Biochemist: The target is a DUF427 domain-containing protein: MAKAVWKGATLAESDRYEVVEGNVYFPPEALNQAYFQPSDTHTVCGWKGTASYYPIVVNGEVNRDAAWYYPDPKPAAANIKGYVAFWRGVQVTR

The starting antibody Fv, with heavy (HC) and light (LC) chains each numbered sequentially, is: VH: QVQLVQSGAEVKKPGASVKVSCKAFGYTFTYYFMHWVRQAPGQGLEWVGWINPQDGVTNYAQKFQGRVTMTRDTSISTAYMELSRLRSDDTAVYYCARLDIFFNRLGIWGQGTMVTVSS VL: DIQMTQSPSSVSASVGDRVTIACRASESIGHSLNWYQQRPGKAPQLLIYAASSLKSGVPSRFSGSGSGTDFTLTINSLQPEDFATYYCQQNNYKSVTFGGGTKLEIK

Predicted starting complex, target first:
């Protein structure tokens, strides 16, 4: 069971997840989308593709770009298509 | 299966209120914003607003501000839209629709609720 | 609010024809445009999201293109079930706006 928590809010919880480069990637159905907001932030990874980033909002507090995912990954990262990973102080446990 | 099931058709007089329900099945109700969209007979789609079922925060289209109230009951996975001071041009089919924020799309729609306002 | 202008308002066409429907936003929306199909008496159904991505299960005769302010839905080789009304839609998270719709009718 993997779990992502920030400021007491469970952002994701799943017994299905992937681990890539030490990061836990949660399937899209495991996400509490009520805690996310849209963003235009992107980065490029040579072998995974273009990552999209989302802020997390809990009780009016914003953690900018604290979640990322690959909507259209390169073939070597196909197993994490649409899966979301967290950083910037989000507590991730397995 | 993921689906949204709405309450039955309503007939109301001008000046009354109507409350339409939308019950969610097959997913965690509090995880997704719920939108409401209406369609007058022979007309296009018109956005009414959304509710965040997690905390009950709402956002209404300016046209409906002051007349619409969106609520939810998380214990029965049900969203509600109440429209007050009804007039004949509120006659429409009212839909609930679930937002997928990552793809910015309304992928799951209720079957619609016909509300008829007539004297 | 972002205005969504859809044209034409109606099209008469025959089975097998190619149809193109246009949608214009009053300001740039990047690729954040969706297309919905609504058959008579039914709820709208998502066809295309992010301007050009087909929802799973949508036939490949449907395609979308465009970015910024100008977008197009194309239906190749019309089938009888394609006679419906089509809506474009944007969501900037402040408001949701639909185009006025394009009714596709059998000739």
């Amino acid at each position: 069971m993997a779990k992502a928590v920030w400021k007491g809010a469970t952002l994701a919880e799943s017994d299905r997840y992937e681990v890539v480069e030490g990061n836990v990637y949660f399937p899209p159905e495991a996400l509490n989308q009520a805690y996310f907001q849209p963003s235009d932030t992107h980065t490029v990874c040579g072998w995974k593709g273009t990552a999209s980033y989302y802020p997390i909002v809990v009780n009016g507090e914003v953690n900018r770009d604290a979640a990322w995912y690959y909507p259209d990954p390169k073939p070597a990262a196909a197993n994490i298509k649409g899966y979301v990973a967290f950083w910037r102080g989000v507590q991730v446990t397995r | 299966q993921v689906q949204l099931v709405q309450s039955g058709a309503e007939v109301k007089k001008p000046g009354a209120s109507v409350k339409v329900s939308c019950k969610a099945f097959g997913y965690t109700f509090t995880y997704y914003f719920m939108h409401w969209v209406r369609q007058a007979p022979g007309q296009g789609l018109e956005w009414v607003g959304w509710i965040n079922p997690q905390d009950g925060v709402t956002n209404y289209a300016q046209k409906f501000q002051g007349r619409v109230t969106m609520t939810r009951d998380t214990s029965i996975s049900t969203a509600y839209m109440e429209l007050s001071r009804l007039r004949s041009d509120d006659t429409a089919v009212y839909y609930c629709a679930r937002l997928d924020i990552f793809f910015n799309r309304l992928g799951i729609w209720g079957q619609g609720t016909m509300v008829t306002v007539s004297s | 609010d972002i205005q969504m202008t859809q044209s034409p308002s109606s099209v008469s066409a025959s089975v097998g024809d190619r149809v193109t429907i246009a949608c214009r936003a009053s300001e740039s929306i990047g690729h954040s445009l969706n297309w919905y199909q609504q058959r008579p008496g039914k709820a709208p159904q998502l066809l295309i999201y992010a301007a050009s991505s087909l929802k799973s299960g949508v036939p490949s005769r449907f395609s979308g293109s465009g970015s910024g302010t100008d977008f197009t839905l194309t239906i190749n080789s019309l089938q009888p079930e394609d006679f419906a009304t089509y809506y474009c839609q944007q969501n900037n998270y402040k408001s949701v706006t639909f185009g006025g719709g394009t009714k596709l009718e059998i000739k």

Structural biologist: The structures and binding effects, however plausible, are computed rather than measured.

Biochemist: I'm curious whether HC Y31H, Y32N and L99P with LC Y93A hold the target more firmly than the starting design does.

Structural biologist: No, far less firmly, by prediction. Originally, HC Y31 rests against target L31 and N32, HC Y32 against target Q33, and LC Y93 against target P38. The mutant has no reliable placement. Losing three tyrosines could cost packing, and proline could distort CDR-H3.

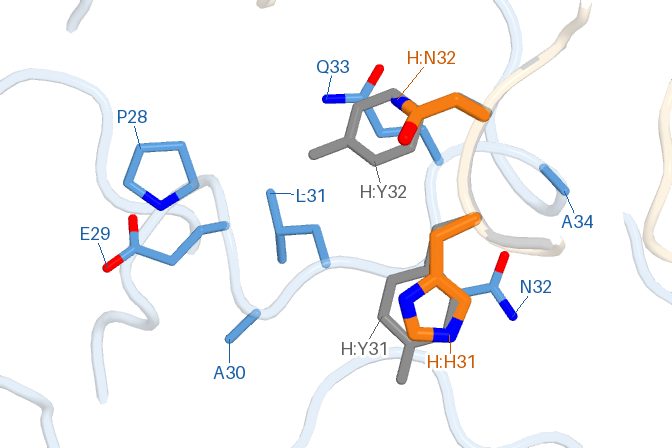
HC Y31H and Y32N overlaid on the earlier pose near target L31 to A34, with old side chains gray, new ones orange and target residues blue. The close-ups each come from a single predicted structure, whose polar contacts are dashed; the text follows the consensus of the predictions, so the two can differ.

Biochemist: How would you describe the impact of HC L99V with LC Y93F?

Structural biologist: Strongly negative, the prediction says. HC L99 only grazes target Q33, and phenylalanine keeps the ring that meets target P38, yet no dependable complex emerges. The contacts don't explain so large a loss.

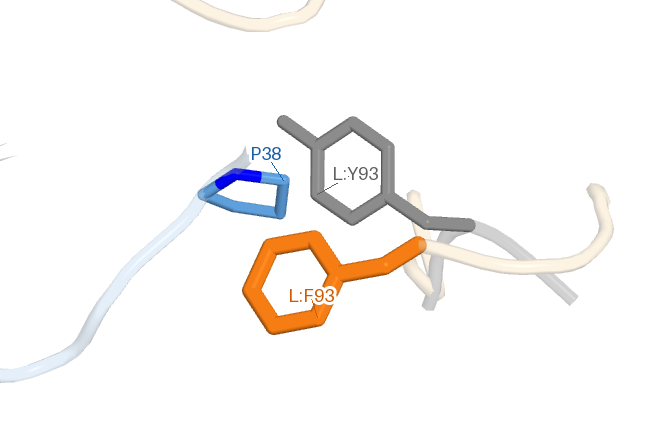
LC Y93F overlaid on the earlier pose beside target P38.

Biochemist: How would HC Y31H and F103R change the interaction?

Structural biologist: They are expected to weaken it greatly. Histidine offers target L31 and N32 a smaller ring, while arginine adds charge at a CDR-H3 position with no consistent contact. The mutant's placement is uncertain, and I can't separate the two effects.

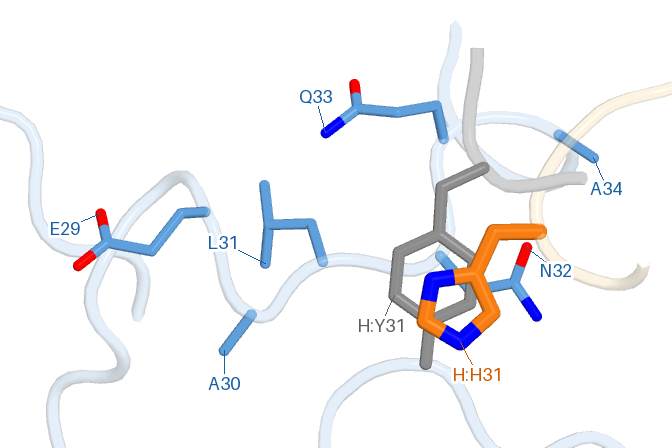
HC Y31H near target L31, N32, Q33 and A34.

Biochemist: Are HC Y31L and F102W likely to make the binder stickier?

Structural biologist: No, much less sticky, as modelled. HC F102 nestles among target L31, Q33, F36, Y54, Y69 and V84, a mostly hydrophobic pocket. Tryptophan may be too bulky there, but HC 31 also loses its ring, and no trustworthy pose settles the matter.

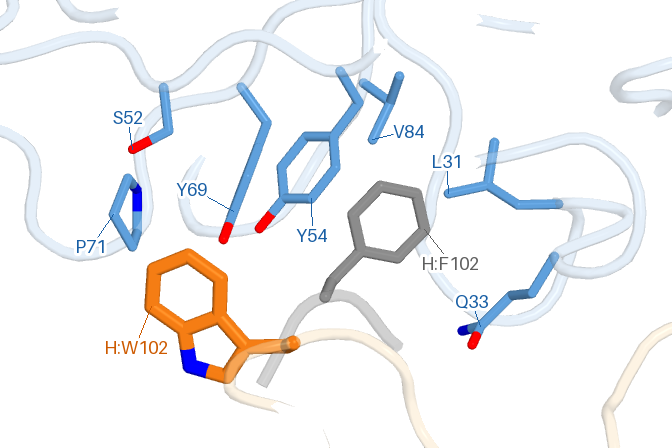
HC F102W overlaid on the earlier pose among target L31, Y54, Y69 and V84.

Biochemist: Is HC I101Y with LC Y93V likely to strengthen binding?

Structural biologist: No, predicted binding falls sharply. HC I101 lies against target Q33, F36, Q37 and P38. Tyrosine might crowd that stretch, while valine at LC 93 might fall short of target P38, though the new contacts are unresolved.

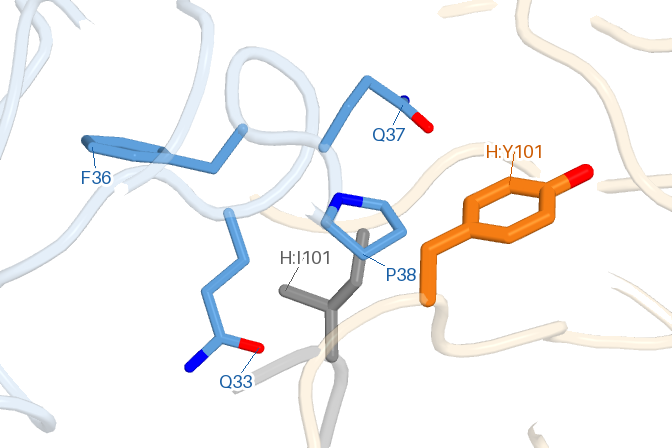
HC I101Y beside target Q33, F36, Q37 and P38.

Biochemist: Do HC Y32D, F33Y and D100G with LC Y93R do anything to binding at all?

Structural biologist: Yes, they weaken it severely in the prediction, leaving no clear pose. Charged groups replace the rings against target Q33 and P38, the ring against target A34 gains a hydroxyl, and glycine may loosen CDR-H3. Their individual effects can't be disentangled.

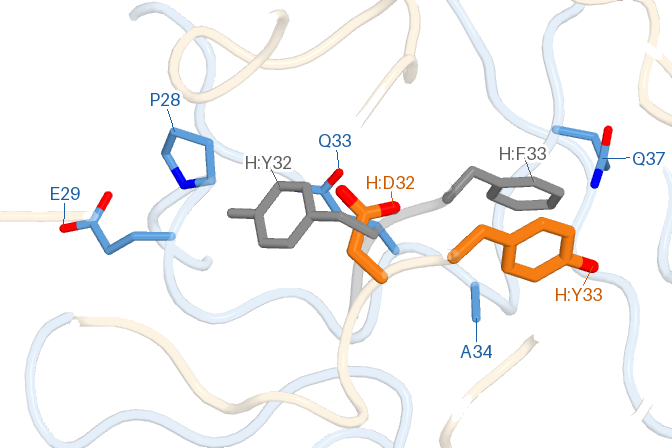
HC F33Y and Y32D near target Q33, A34 and Q37.

Biochemist: Do HC D100Y and F102L leave the target bound more firmly than the current lead does?

Structural biologist: No, the computed hold is far weaker. HC D100, which just brushes target Q33, becomes a large aromatic, and the pocket residue at HC 102 shrinks. Without a credible complex, I can't assign the loss to either.

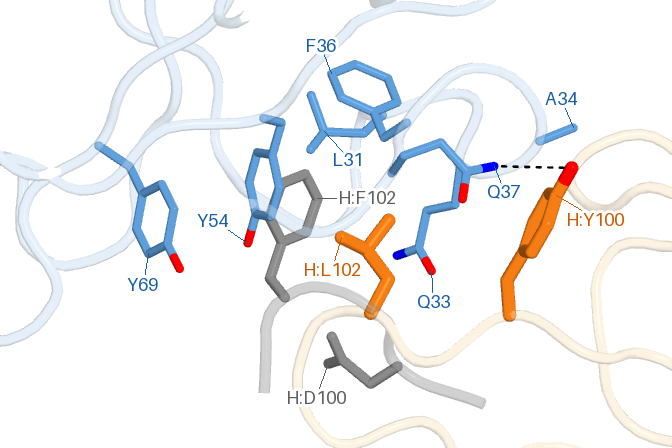
HC F102L and D100Y near target Q33, F36, Y54 and Y69.

Biochemist: What is the impact of HC Y32S and N52V?

Structural biologist: Very negative, by prediction. Serine removes the ring against target Q33, and valine replaces a polar CDR-H2 side chain that skims target A34. Lost packing or polarity could matter, but the mutant can't be placed reliably.

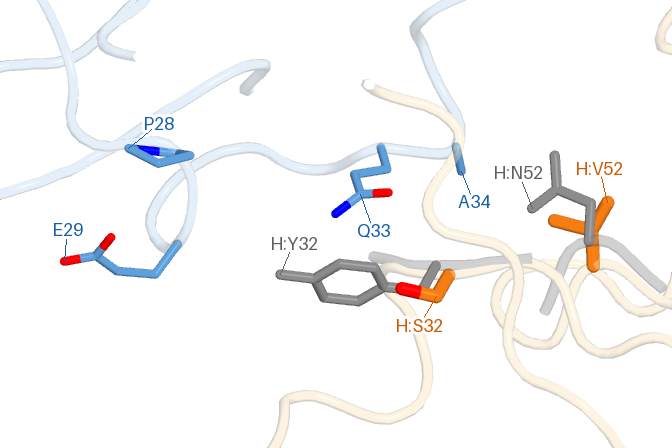
HC Y32S and N52V near target Q33 and A34.

Biochemist: How would HC N52I and D100S alter the interaction?

Structural biologist: They would weaken it greatly, as modelled, with no settled pose. The original residues make only glancing contact with target A34 and Q33, respectively, so perhaps their polar groups help shape the loops.

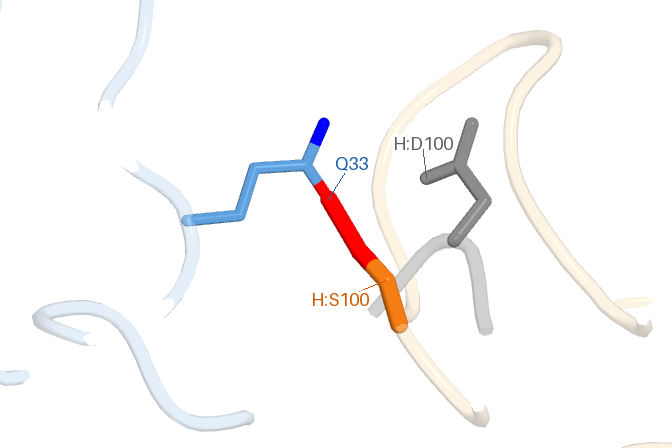
HC D100S beside target Q33.

Biochemist: Are HC L99H and F102N likely to make the binder stickier?

Structural biologist: No, it is predicted to be far less sticky. Small, polar asparagine seems a poor match for the pocket lined by target L31, F36 and V84. Histidine at HC 99 may contribute too, and the mutant's contacts are uncertain. The starting design remains the current lead.

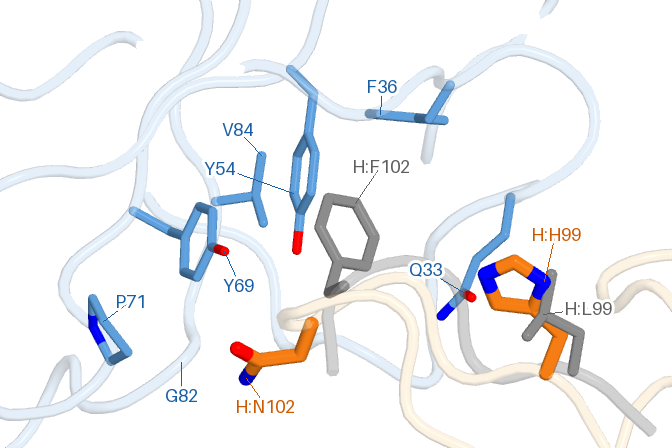
HC F102N and L99H near target Q33, F36, Y54, Y69 and V84.

Biochemist: Are HC T30S and F33Y likely to strengthen binding?

Structural biologist: Yes, predicted binding improves, and both changes enter the current lead. In CDR-H1, HC Y33 keeps its ring against target A34 and adds a hydrogen bond to the backbone of target F36, which phenylalanine's side chain cannot make. HC N52 now also settles against target A34 and hydrogen-bonds to its backbone. HC 30 still only grazes the target, so the new hydroxyl is a plausible explanation, though it isn't tested alone.

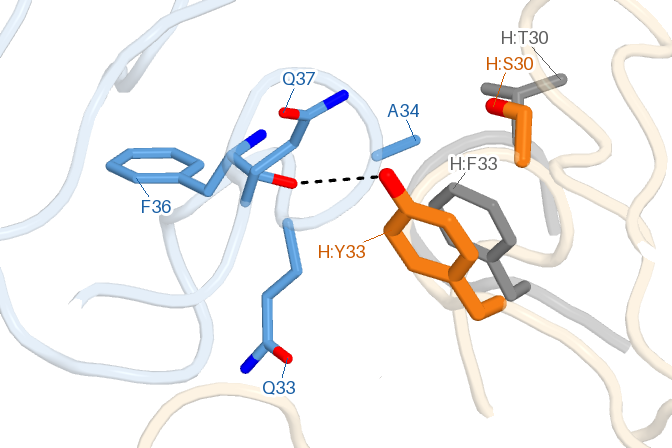
HC F33Y and T30S near target Q33, A34, F36 and Q37.

Biochemist: Do HC Y31H and I101V with LC S53R and Y93L affect binding at all?

Structural biologist: Yes, they strengthen it, as computed, and all four carry forward. In CDR-L2, where serine has no regular partner, LC R53 reaches target P71 and forms a salt bridge with target D72. HC H31 gives up packing against target L31, and HC V101 against target Q33, but both keep their backbone hydrogen bonds. LC L93 covers target Q37 and P38 as the tyrosine does. Elsewhere, HC F103 now meets target Y69, and HC N104 meets target P38. The charge pair may help, but no single change can take the credit.

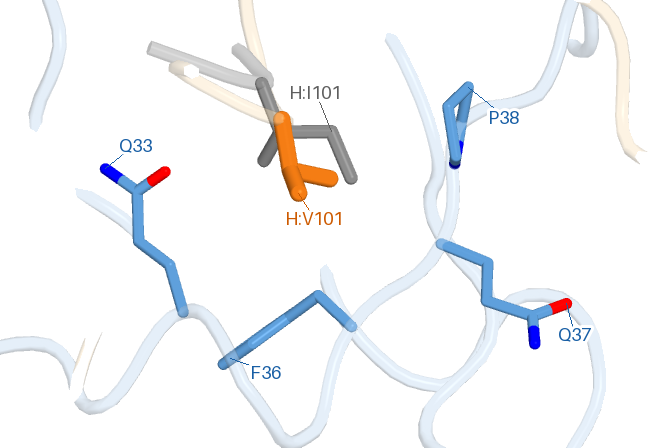
HC I101V beside target Q33, F36, Q37 and P38.

Biochemist: I wonder whether HC F102L with LC N92T holds the target more firmly than the current lead does.

Structural biologist: Yes, more firmly, by prediction, and both are kept. HC L102 stays among target L31, F36, Y54 and V84 and retains its backbone hydrogen bonds to target Y54 and Y69, while losing packing against target Q33 and Y69. LC 92 has no lasting contact before or after. Leucine appears to suit this hydrophobic pocket, but the contacts don't explain the gain. Its poor showing alongside HC D100Y suggests that the surrounding sequence matters.

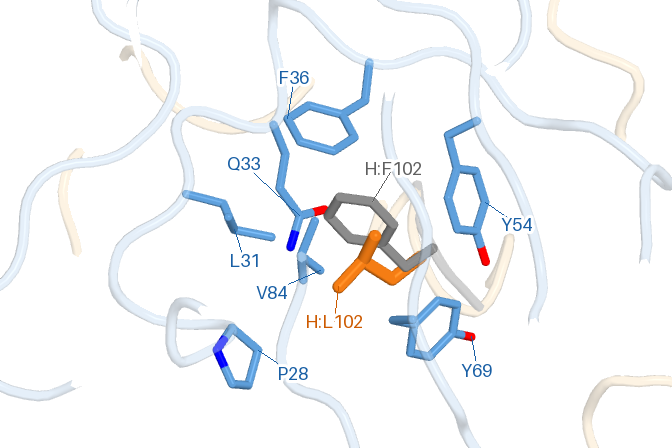
HC F102L among target L31, F36, Y54, Y69 and V84.

Biochemist: How would you describe the impact of HC S30F and V101Y with LC G30Y and R53L?

Structural biologist: Heavily negative, as modelled, so the current lead stands. Leucine at LC 53 cannot keep the salt bridge to target D72. Large rings also replace small residues at HC 101, against target F36 to P38, and at HC 30 and LC 30, on the fringe of the interface. Crowding is plausible, though there is no convincing pose to show it.

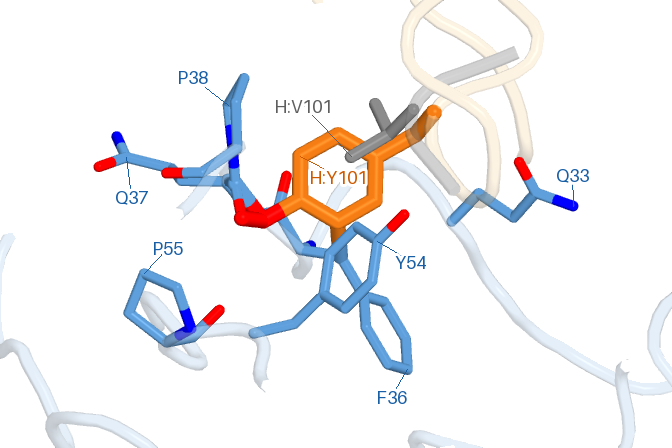
HC V101Y near target Q33, F36, Q37 and P38.

Biochemist: How would HC L99Y and F103R change the interaction?

Structural biologist: They are expected to strengthen it, and both join the current lead. HC Y99 brushes target P38 as well as Q33. HC R103 only skims target Y69, where phenylalanine sits snugly, while HC L102 regains its packing against that residue. CDR-H3 may settle a little differently, but these small shifts don't clearly account for the improvement.

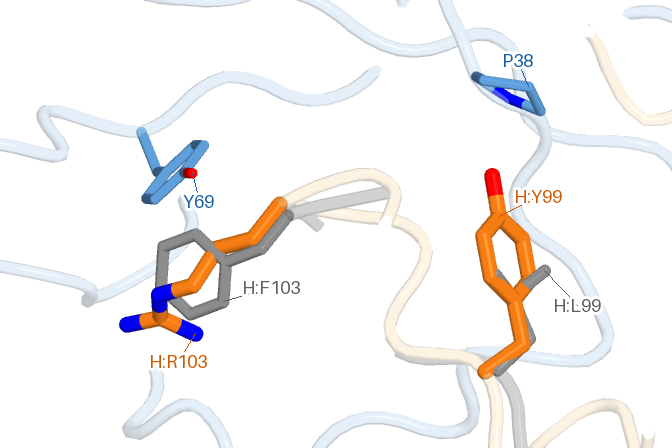
HC F103R and L99Y near target P38 and Y69.

Biochemist: Are HC N52Y and V101F likely to make the binder stickier?

Structural biologist: No, far less sticky, the prediction says, and neither is kept. Tyrosine replaces the amide that hydrogen-bonds to the backbone of target A34, and phenylalanine may be too large beside target F36, Q37 and P38. With the mutant's placement in doubt, either could be responsible.

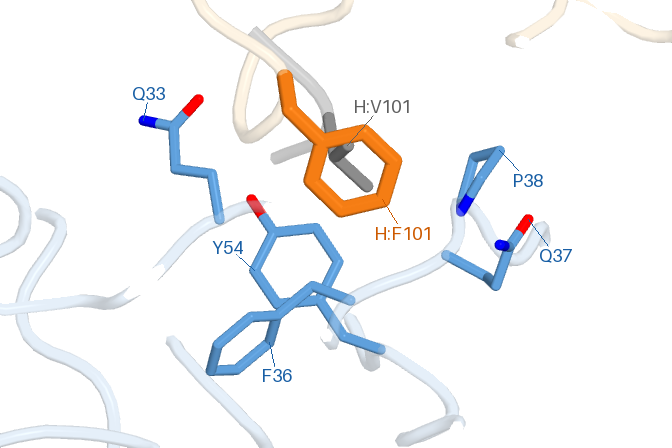
HC V101F near target Q33, F36, Q37, P38 and Y54.

Biochemist: Which design comes out best overall?

Structural biologist: The one with HC T30S, Y31H, F33Y, L99Y, I101V, F102L and F103R, plus LC S53R, N92T and Y93L. It is predicted to bind far better than the start, with a confidently modelled interface: VH: QVQLVQSGAEVKKPGASVKVSCKAFGYTFSHYYMHWVRQAPGQGLEWVGWINPQDGVTNYAQKFQGRVTMTRDTSISTAYMELSRLRSDDTAVYYCARYDVLRNRLGIWGQGTMVTVSS VL: DIQMTQSPSSVSASVGDRVTIACRASESIGHSLNWYQQRPGKAPQLLIYAASRLKSGVPSRFSGSGSGTDFTLTINSLQPEDFATYYCQQNTLKSVTFGGGTKLEIK

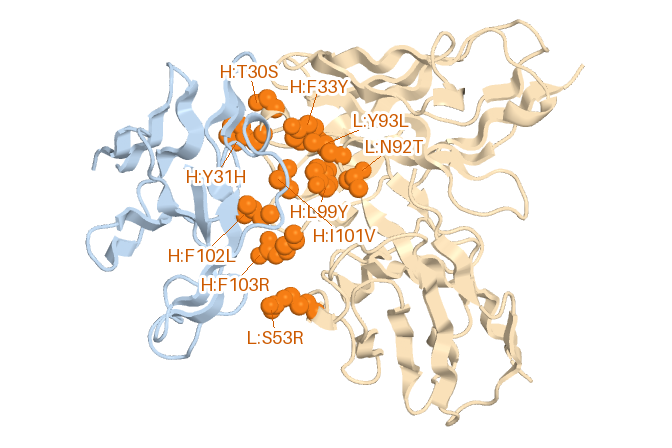
The whole final complex, with the target pale blue, the binder pale orange and side chains that differ from the start as orange spheres.

Biochemist: So what does this target want from a binder?

Structural biologist: The predictions favor a grip on target L31 to P38 and the neighboring hydrophobic pocket. That means a medium-sized nonpolar side chain such as leucine at HC 102 and a compact one such as valine at HC 101. Hydrogen bonds come from HC H31, Y33 and N52 to the target backbone, and from HC Q54 to target N32. HC Y32 lays a ring against target Q33, LC L93 covers target Q37 and P38, and LC R53 offers a positive charge to target D72.

They disfavor mutants with aromatics at HC 101, tryptophan or asparagine at HC 102, or replacements for HC Y32, N52 or D100. Those warnings are tentative, because every mutant combines changes, and HC Y31H, F33Y, F102L and F103R each appear in both predicted losses and predicted gains.